# Fitting a nanobody to a strand edge and its neighbouring helices

An exposed β-strand offers backbone groups that need well-aligned hydrogen-bond partners, while nonpolar side chains need a close-fitting cover. This site on an ABM domain-containing protein from Ustilaginaceae poses both problems at once. The target's strand from T91 to K96 lies beside a helical surface bearing F79 and M83, with the charged R74, K87 and D94 nearby. Everything said here about structures and binding comes from computational prediction, not from measurement.

Target sequence: MINLVYTLGIQAKRAAEADKIIEMLKRVAARANSDEEPDCHGYIPGRSRDDPNTTIVFEQYDNKGSDVATQKHRAGEDFQALMAQAKGLTTSIDMKFFDHV

Starting nanobody: QVQLQESGGGLVQAGGSLRLSCAASGNISSINAMGWYRQAPGKEREFVASIFSGFYPDYADSVKGRFTISRDNAKNTVYLQMNSLKPEDTAVYYCAVRRNRIWLDGDEADYWGQGTQVTVSS

Residues are numbered sequentially along each chain, not by an antibody scheme. In the starting model, the binder's CDR2 loop faced the helices, CDR3 ran along the strand, and CDR1 met the target at M95 and F97. Each mutant was made from, and compared with, the best design so far.

## The CDR2 aromatics and CDR1

The first mutant combined F52I, F55I and Y56F and was predicted to bind more weakly. Originally, the binder's F52 had rested against the target's R74, F79 and M95, and F55 against A75. Y56 had covered F79, Q80 and M83 while hydrogen-bonding to the backbone of R74. The mutant could not be placed reliably. Losing two flat rings and a hydroxyl may have spoiled the fit, but their separate effects were unknown.

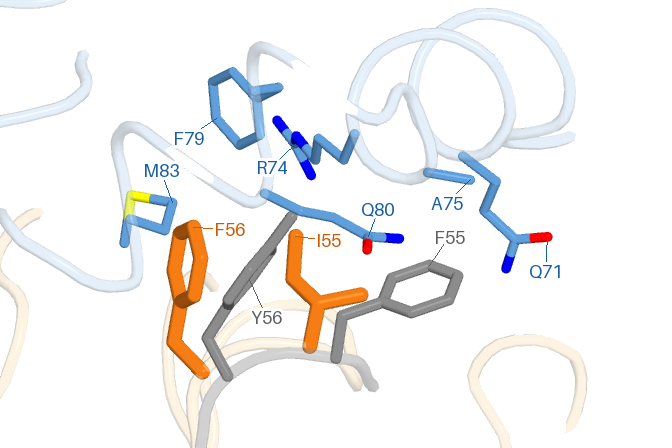
Y56F and F55I overlaid on the earlier pose near the target's R74, A75 and F79, with old side chains gray, new ones orange and target residues blue. Each close-up shows one of several predicted models, with close polar atoms joined by dashes; the text follows the consensus of the predictions, so the two can differ.

With S29D in CDR1, predicted affinity decreased. The serine had only grazed the target's F97, and the aspartate mutant had no dependable pose. So marginal a contact did little to explain the loss, and the starting design was kept.

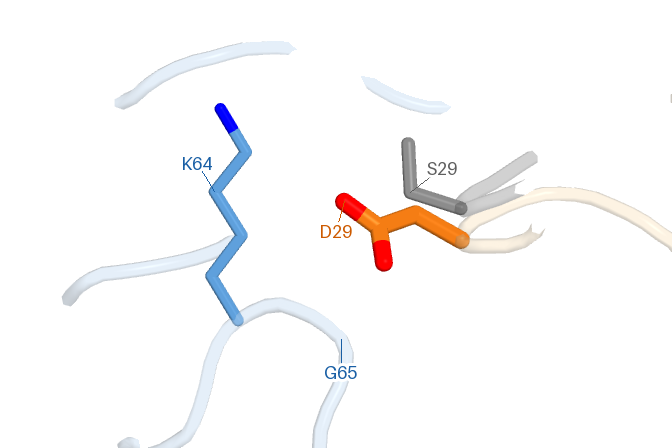
S29D, shown with the target's K64 and G65.

## CDR3 along the strand

S53G in CDR2, together with R101N and I102V in CDR3, gave a mutant predicted to bind far more tightly. The binder's R101 had formed a salt bridge with the target's D94. N101 instead hydrogen-bonded to the backbone of T91 and I93, still lying against S92. I102 had packed against M83 and I93, whereas V102 contacted I93 and M95 and made a backbone-to-backbone hydrogen bond with I93. Position 53 merely exchanged a light touch on R74 for one on M95.

Elsewhere, the binder's N100 gained a hydrogen bond to K96, and W103 gained one to T90 along with contact with S92. The contacts of S30 with F97, F52 with R74 and F55 with A75 disappeared. Closer pairing with the strand plausibly outweighed these losses, although no single substitution could be credited. All three were carried forward in the new best design so far.

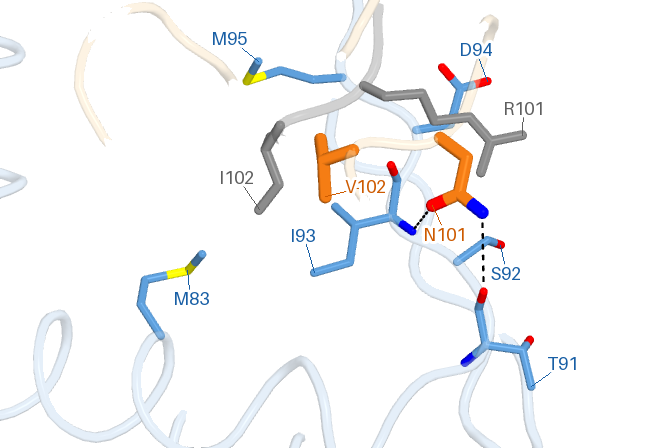
R101N and I102V beside the target's strand from T91 to M95 and its helical M83.

Computed binding went down sharply with N100M. The binder's asparagine had hydrogen-bonded to the target's K96, and no trustworthy pose emerged with methionine. This longer, nonpolar side chain probably made a poor substitute for a compact amide.

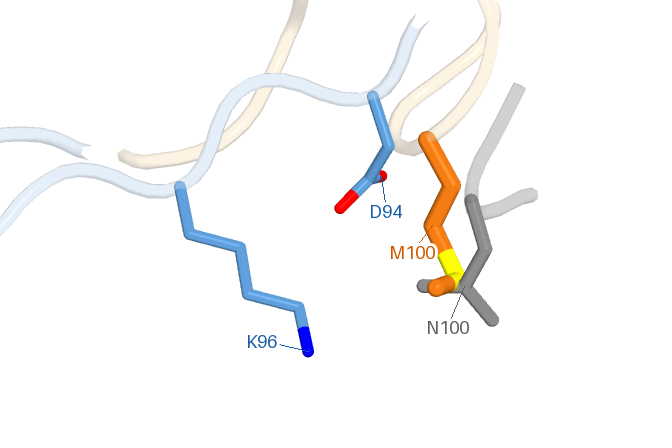
N100M near the target's D94 and K96.

## Around R74 and K96

The combination of F55I, Y56S and N100D was predicted to be very damaging. The binder's F55 and Y56 had both leaned on the target's R74, where aromatic rings can cover the flat guanidinium group. Aspartate at 100 might have seemed a natural partner for K96, but this mutant's placement was uncertain, and any effect of the charge could not be separated from the loss of the rings.

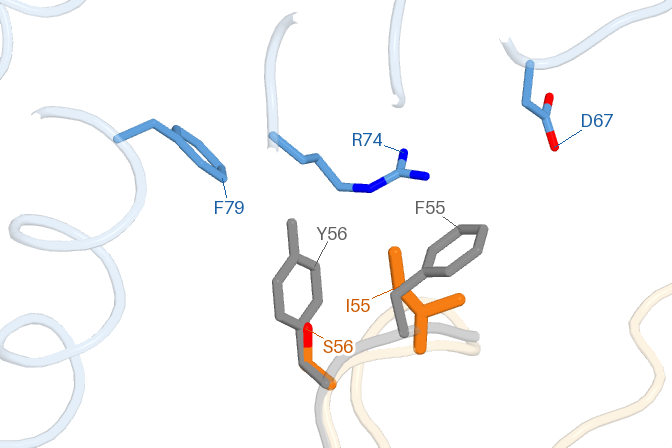
F55I and Y56S overlaid on the earlier pose, with the target's D67, R74 and F79.

N100K alone was predicted to bind much more weakly. It replaced the hydrogen-bond partner of the target's K96 with another positive charge, and no reliable pose resulted. Repulsion may have contributed, but neutral methionine had also fared badly, suggesting that the size and bonding pattern of asparagine mattered.

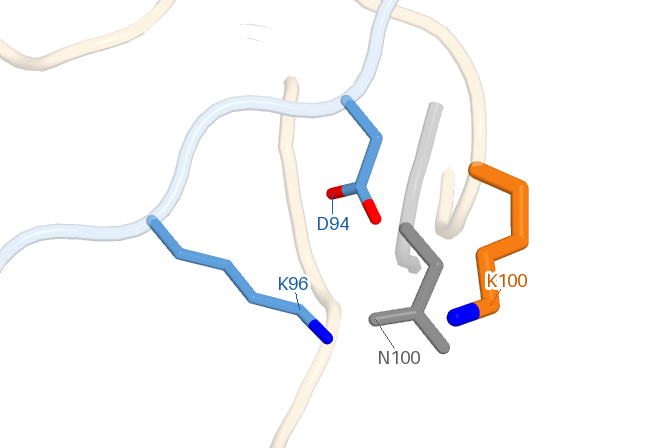
N100K with the target's D94 and K96.

## From I93 toward T90

Predicted affinity decreased with V102M. Methionine kept the backbone hydrogen bond to the target's I93 and the packing against I93 and M95. The binder's F55 and N73 even gained contacts with the target's D67. The contacts therefore did not explain the decrease. One possibility is that short, β-branched valine suited an extended backbone in this space better than flexible methionine.

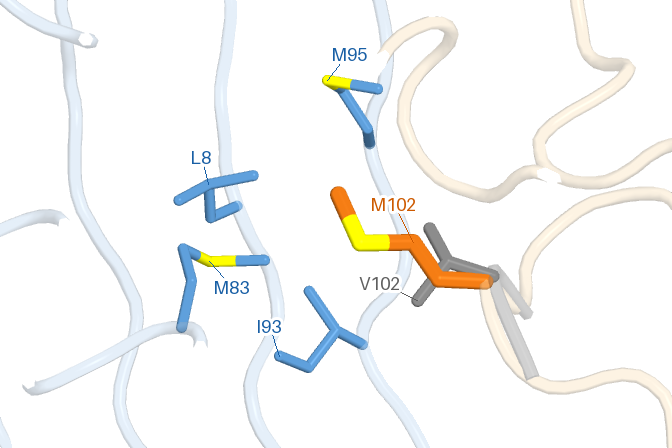
V102M among the target's L8, M83, I93 and M95.

For N101M, computed binding fell steeply. The asparagine had hydrogen-bonded to the target's backbone at T91 and I93, and the mutant lacked a credible pose. An amide can both donate and accept hydrogen bonds, so methionine probably left the strand edge without a suitable partner.

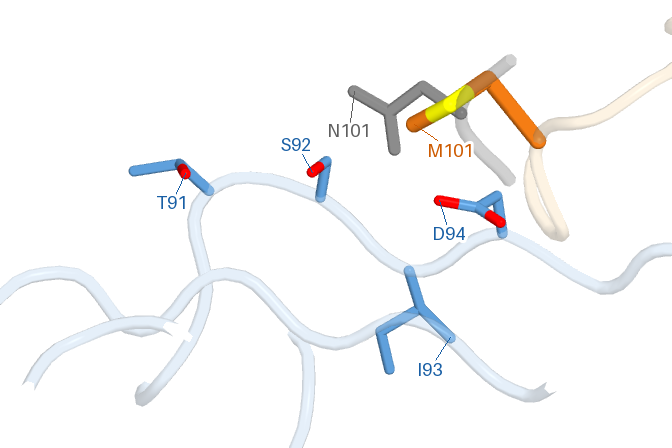
N101M alongside the target's T91, S92, I93 and D94.

W103I was predicted to be severely damaging. The binder's tryptophan had spanned the target's A86, K87, S92 and I93 and hydrogen-bonded to T90, linking helix and strand. The isoleucine mutant could not be positioned with confidence. Nonpolar character alone was apparently insufficient without the broad ring and its NH group.

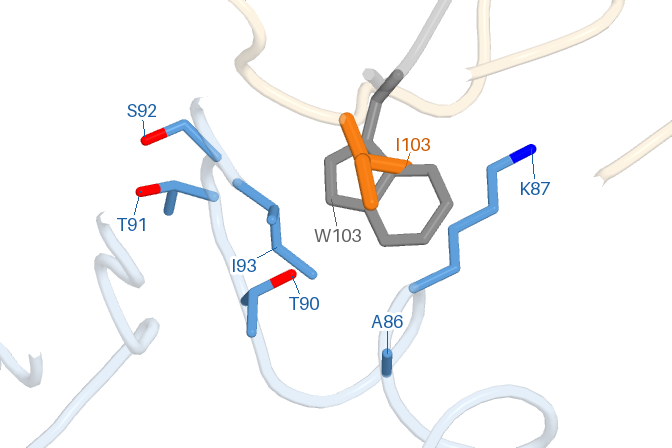
W103I overlaid on the earlier pose, with the target's A86, K87 and T90 to I93.

## Between helix and strand

A mutant carrying F52Y, N100Y and D105A was predicted to bind far more weakly. The binder's F52 had lain against the target's M83 and M95, N100 had bonded to K96, and D105 had just reached K87. The new pose was unreliable. A hydroxyl between two methionines or a bulky ring at 100 could each have been costly, but neither was tested alone.

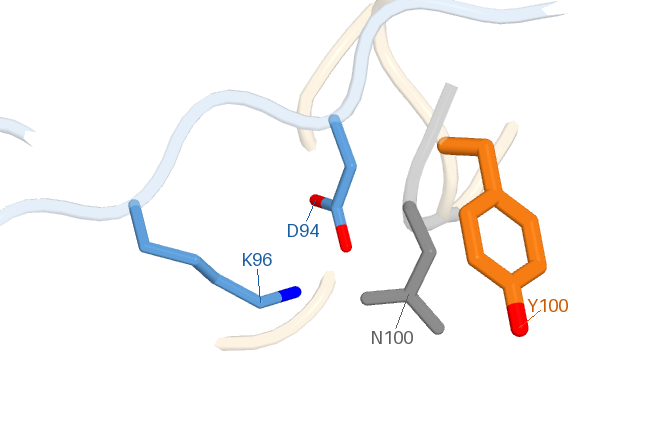
N100Y overlaid on the earlier pose beside the target's D94 and K96.

W103Q also brought a large decrease in predicted affinity. Glutamine could in principle donate a hydrogen bond to the target's T90, but it lacked the surface to cover A86, K87 and I93, and no convincing pose was found. Together with the isoleucine result, this suggested that the position needed tryptophan's size and shape.

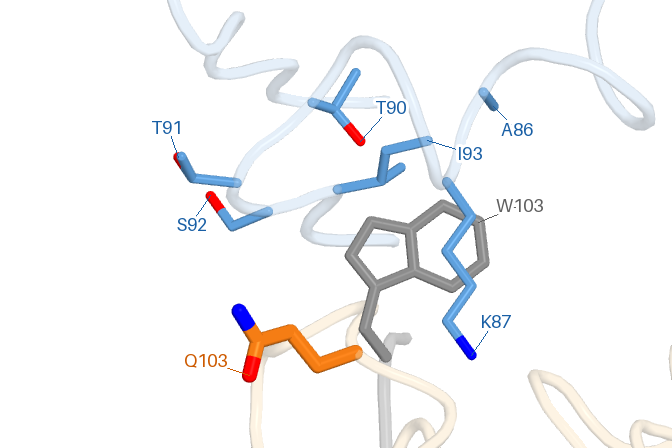
W103Q overlaid on the earlier pose near the target's A86, K87, T90 and I93.

When G54D was combined with the reversions N101R and V102I, computed binding went down substantially. The binder's G54 had made no consistent contact, and D54 only brushed the target's Q71. R101 recovered the salt bridge with D94 but lost the backbone bonds made by asparagine. I102 reached M83 in place of M95 and kept the backbone bond to I93.

The binder's Y56 and N100 regained bonds to the backbone of R74 and M95, respectively, and N100 packed against K96. However, the hydrogen bonds from N100 to K96 and W103 to T90 were lost. The result was consistent with the strand favoring a short amide over an exposed salt bridge, although the other two substitutions may have contributed.

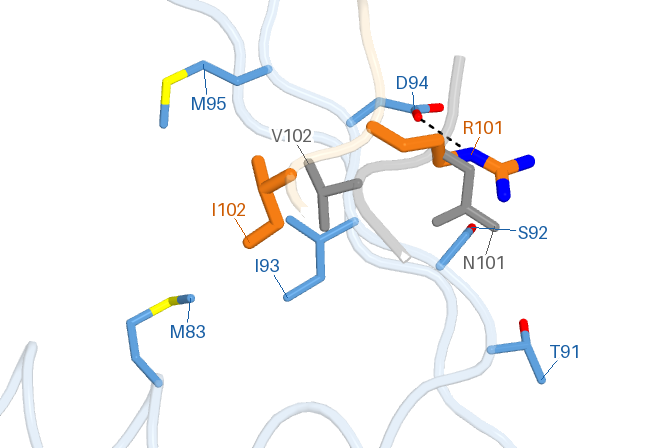
N101R and V102I with the target's M83 and T91 to M95.

## The K87 side of the helical face

The CDR2 substitution D58S was predicted to bind more tightly. It removed a salt bridge with the target's K87, and the serine made no lasting contact. The binder's F55 gained packing against D67. In this model D105, previously at the edge of contact, paired with K87, while N100 only skimmed the strand. Exposed salt bridges often contribute little because both charges must shed water, and one acidic partner may have been enough for K87. D58S was carried forward into the best design so far.

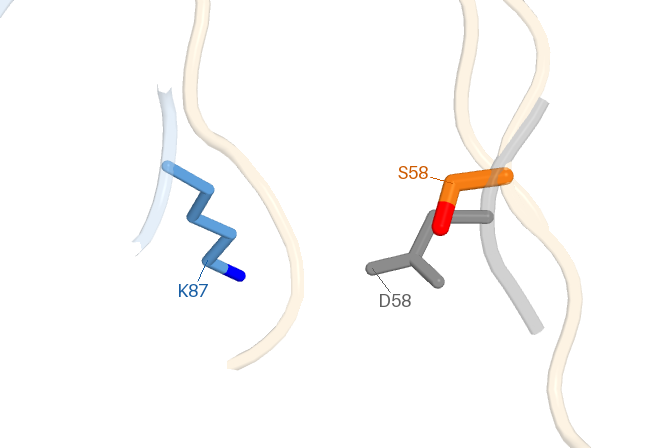
D58S and the target's K87.

F55L, Y56F and D105Q together were predicted to be highly damaging. The binder's F55 had packed against the target's D67 and R74, Y56 against R74 and F79, and D105 had formed the salt bridge with K87. No reliable pose remained. Neutralizing the remaining partner of K87 was one plausible cause, and altering the aromatic pair was another.

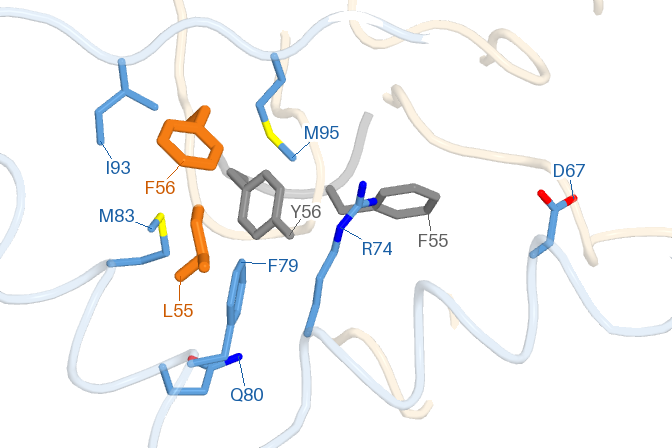
Y56F and F55L near the target's D67, R74, F79 and M83.

## Across the loops

Predicted affinity dropped markedly with N32D, Y56N and N100K. The binder's N32 had hydrogen-bonded to the backbone of the target's M95, Y56 had covered R74 and F79, and N100 had lightly touched I93, D94 and K96. The mutant's pose was uncertain. Aspartate lacks asparagine's donor group, which may have mattered, but N100K had already been damaging by itself in the earlier design.

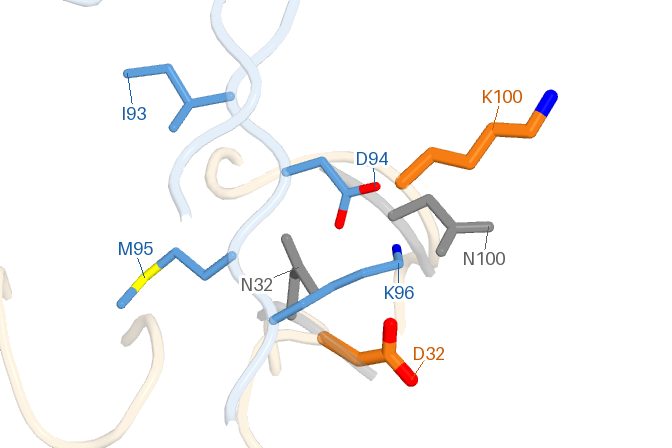
N100K and N32D overlaid on the earlier pose beside the target's I93 to K96.

The mutant with Y56N, N100Q and V102I was predicted to bind much more weakly. The binder's Q100 packed against the target's D94, where asparagine had only grazed the strand, and I102 kept valine's contacts with I93 and M95. N56, however, lost the tyrosine's contacts with R74 and F79. That was the clearest structural loss, though it was not isolated as the cause.

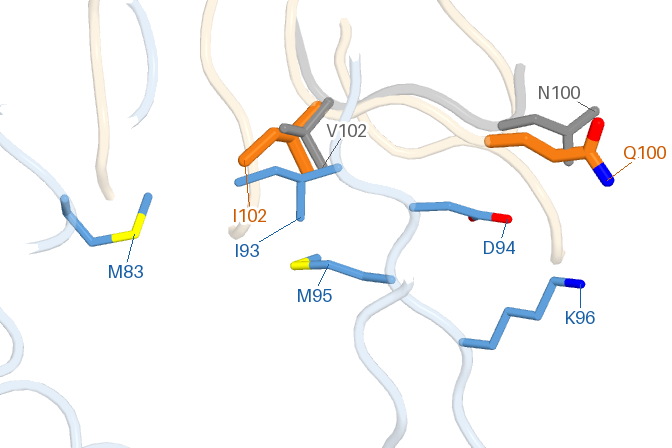
V102I and N100Q with the target's M83 and I93 to K96.

With F55Y, N100Q and D105Q, computed binding went down a long way. These substitutions added a hydroxyl to the ring facing the target's D67 and R74, lengthened the amide beside the strand, and removed the charge paired with K87. Without a dependable pose, the loss could not be assigned to any one of them.

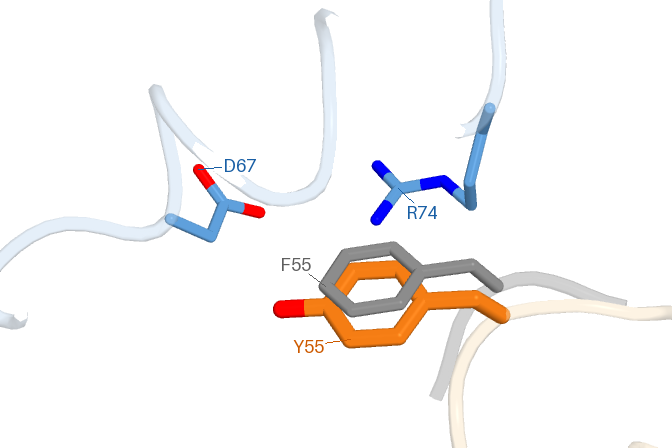
F55Y overlaid on the earlier pose with the target's D67 and R74.

## What this target wants from a binder

The best design overall carried S53G, D58S, R101N and I102V. It was predicted to bind far more tightly than the starting nanobody, with moderate confidence in the modelled interface.

Final nanobody: QVQLQESGGGLVQAGGSLRLSCAASGNISSINAMGWYRQAPGKEREFVASIFGGFYPSYADSVKGRFTISRDNAKNTVYLQMNSLKPEDTAVYYCAVRRNNVWLDGDEADYWGQGTQVTVSS

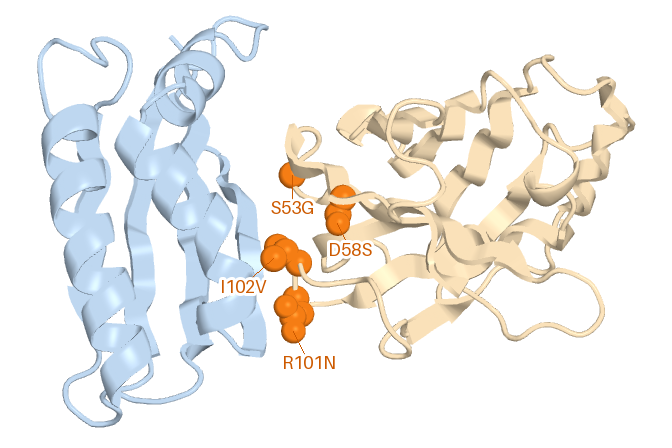
The final complex, with the target pale blue, the binder pale orange and side chains that differ from the start as orange spheres.

The predictions favor a CDR3 that pairs closely with the target's strand. That means a short amide at binder position 101 for the backbone of T91 and I93, a compact valine at 102 against I93 and M95, and tryptophan at 103 to span helix and strand and bond to T90. They also favor keeping N100, despite its light final contacts, since every mutant that replaced it fared much worse.

Around this core, the models favor retaining the binder's N32 for the backbone of M95, F52 against M83 and M95, F55 and Y56 over R74 and its neighbours, and D105 opposite K87. These preferences are less certain because the positions were changed only in combinations.

The predictions argue against long side chains at 100 to 102, smaller ones at 103, and aspartate at 29 or 58. Salt bridges alone were a poor guide at this site, where both gains in predicted affinity came in mutants that gave one up.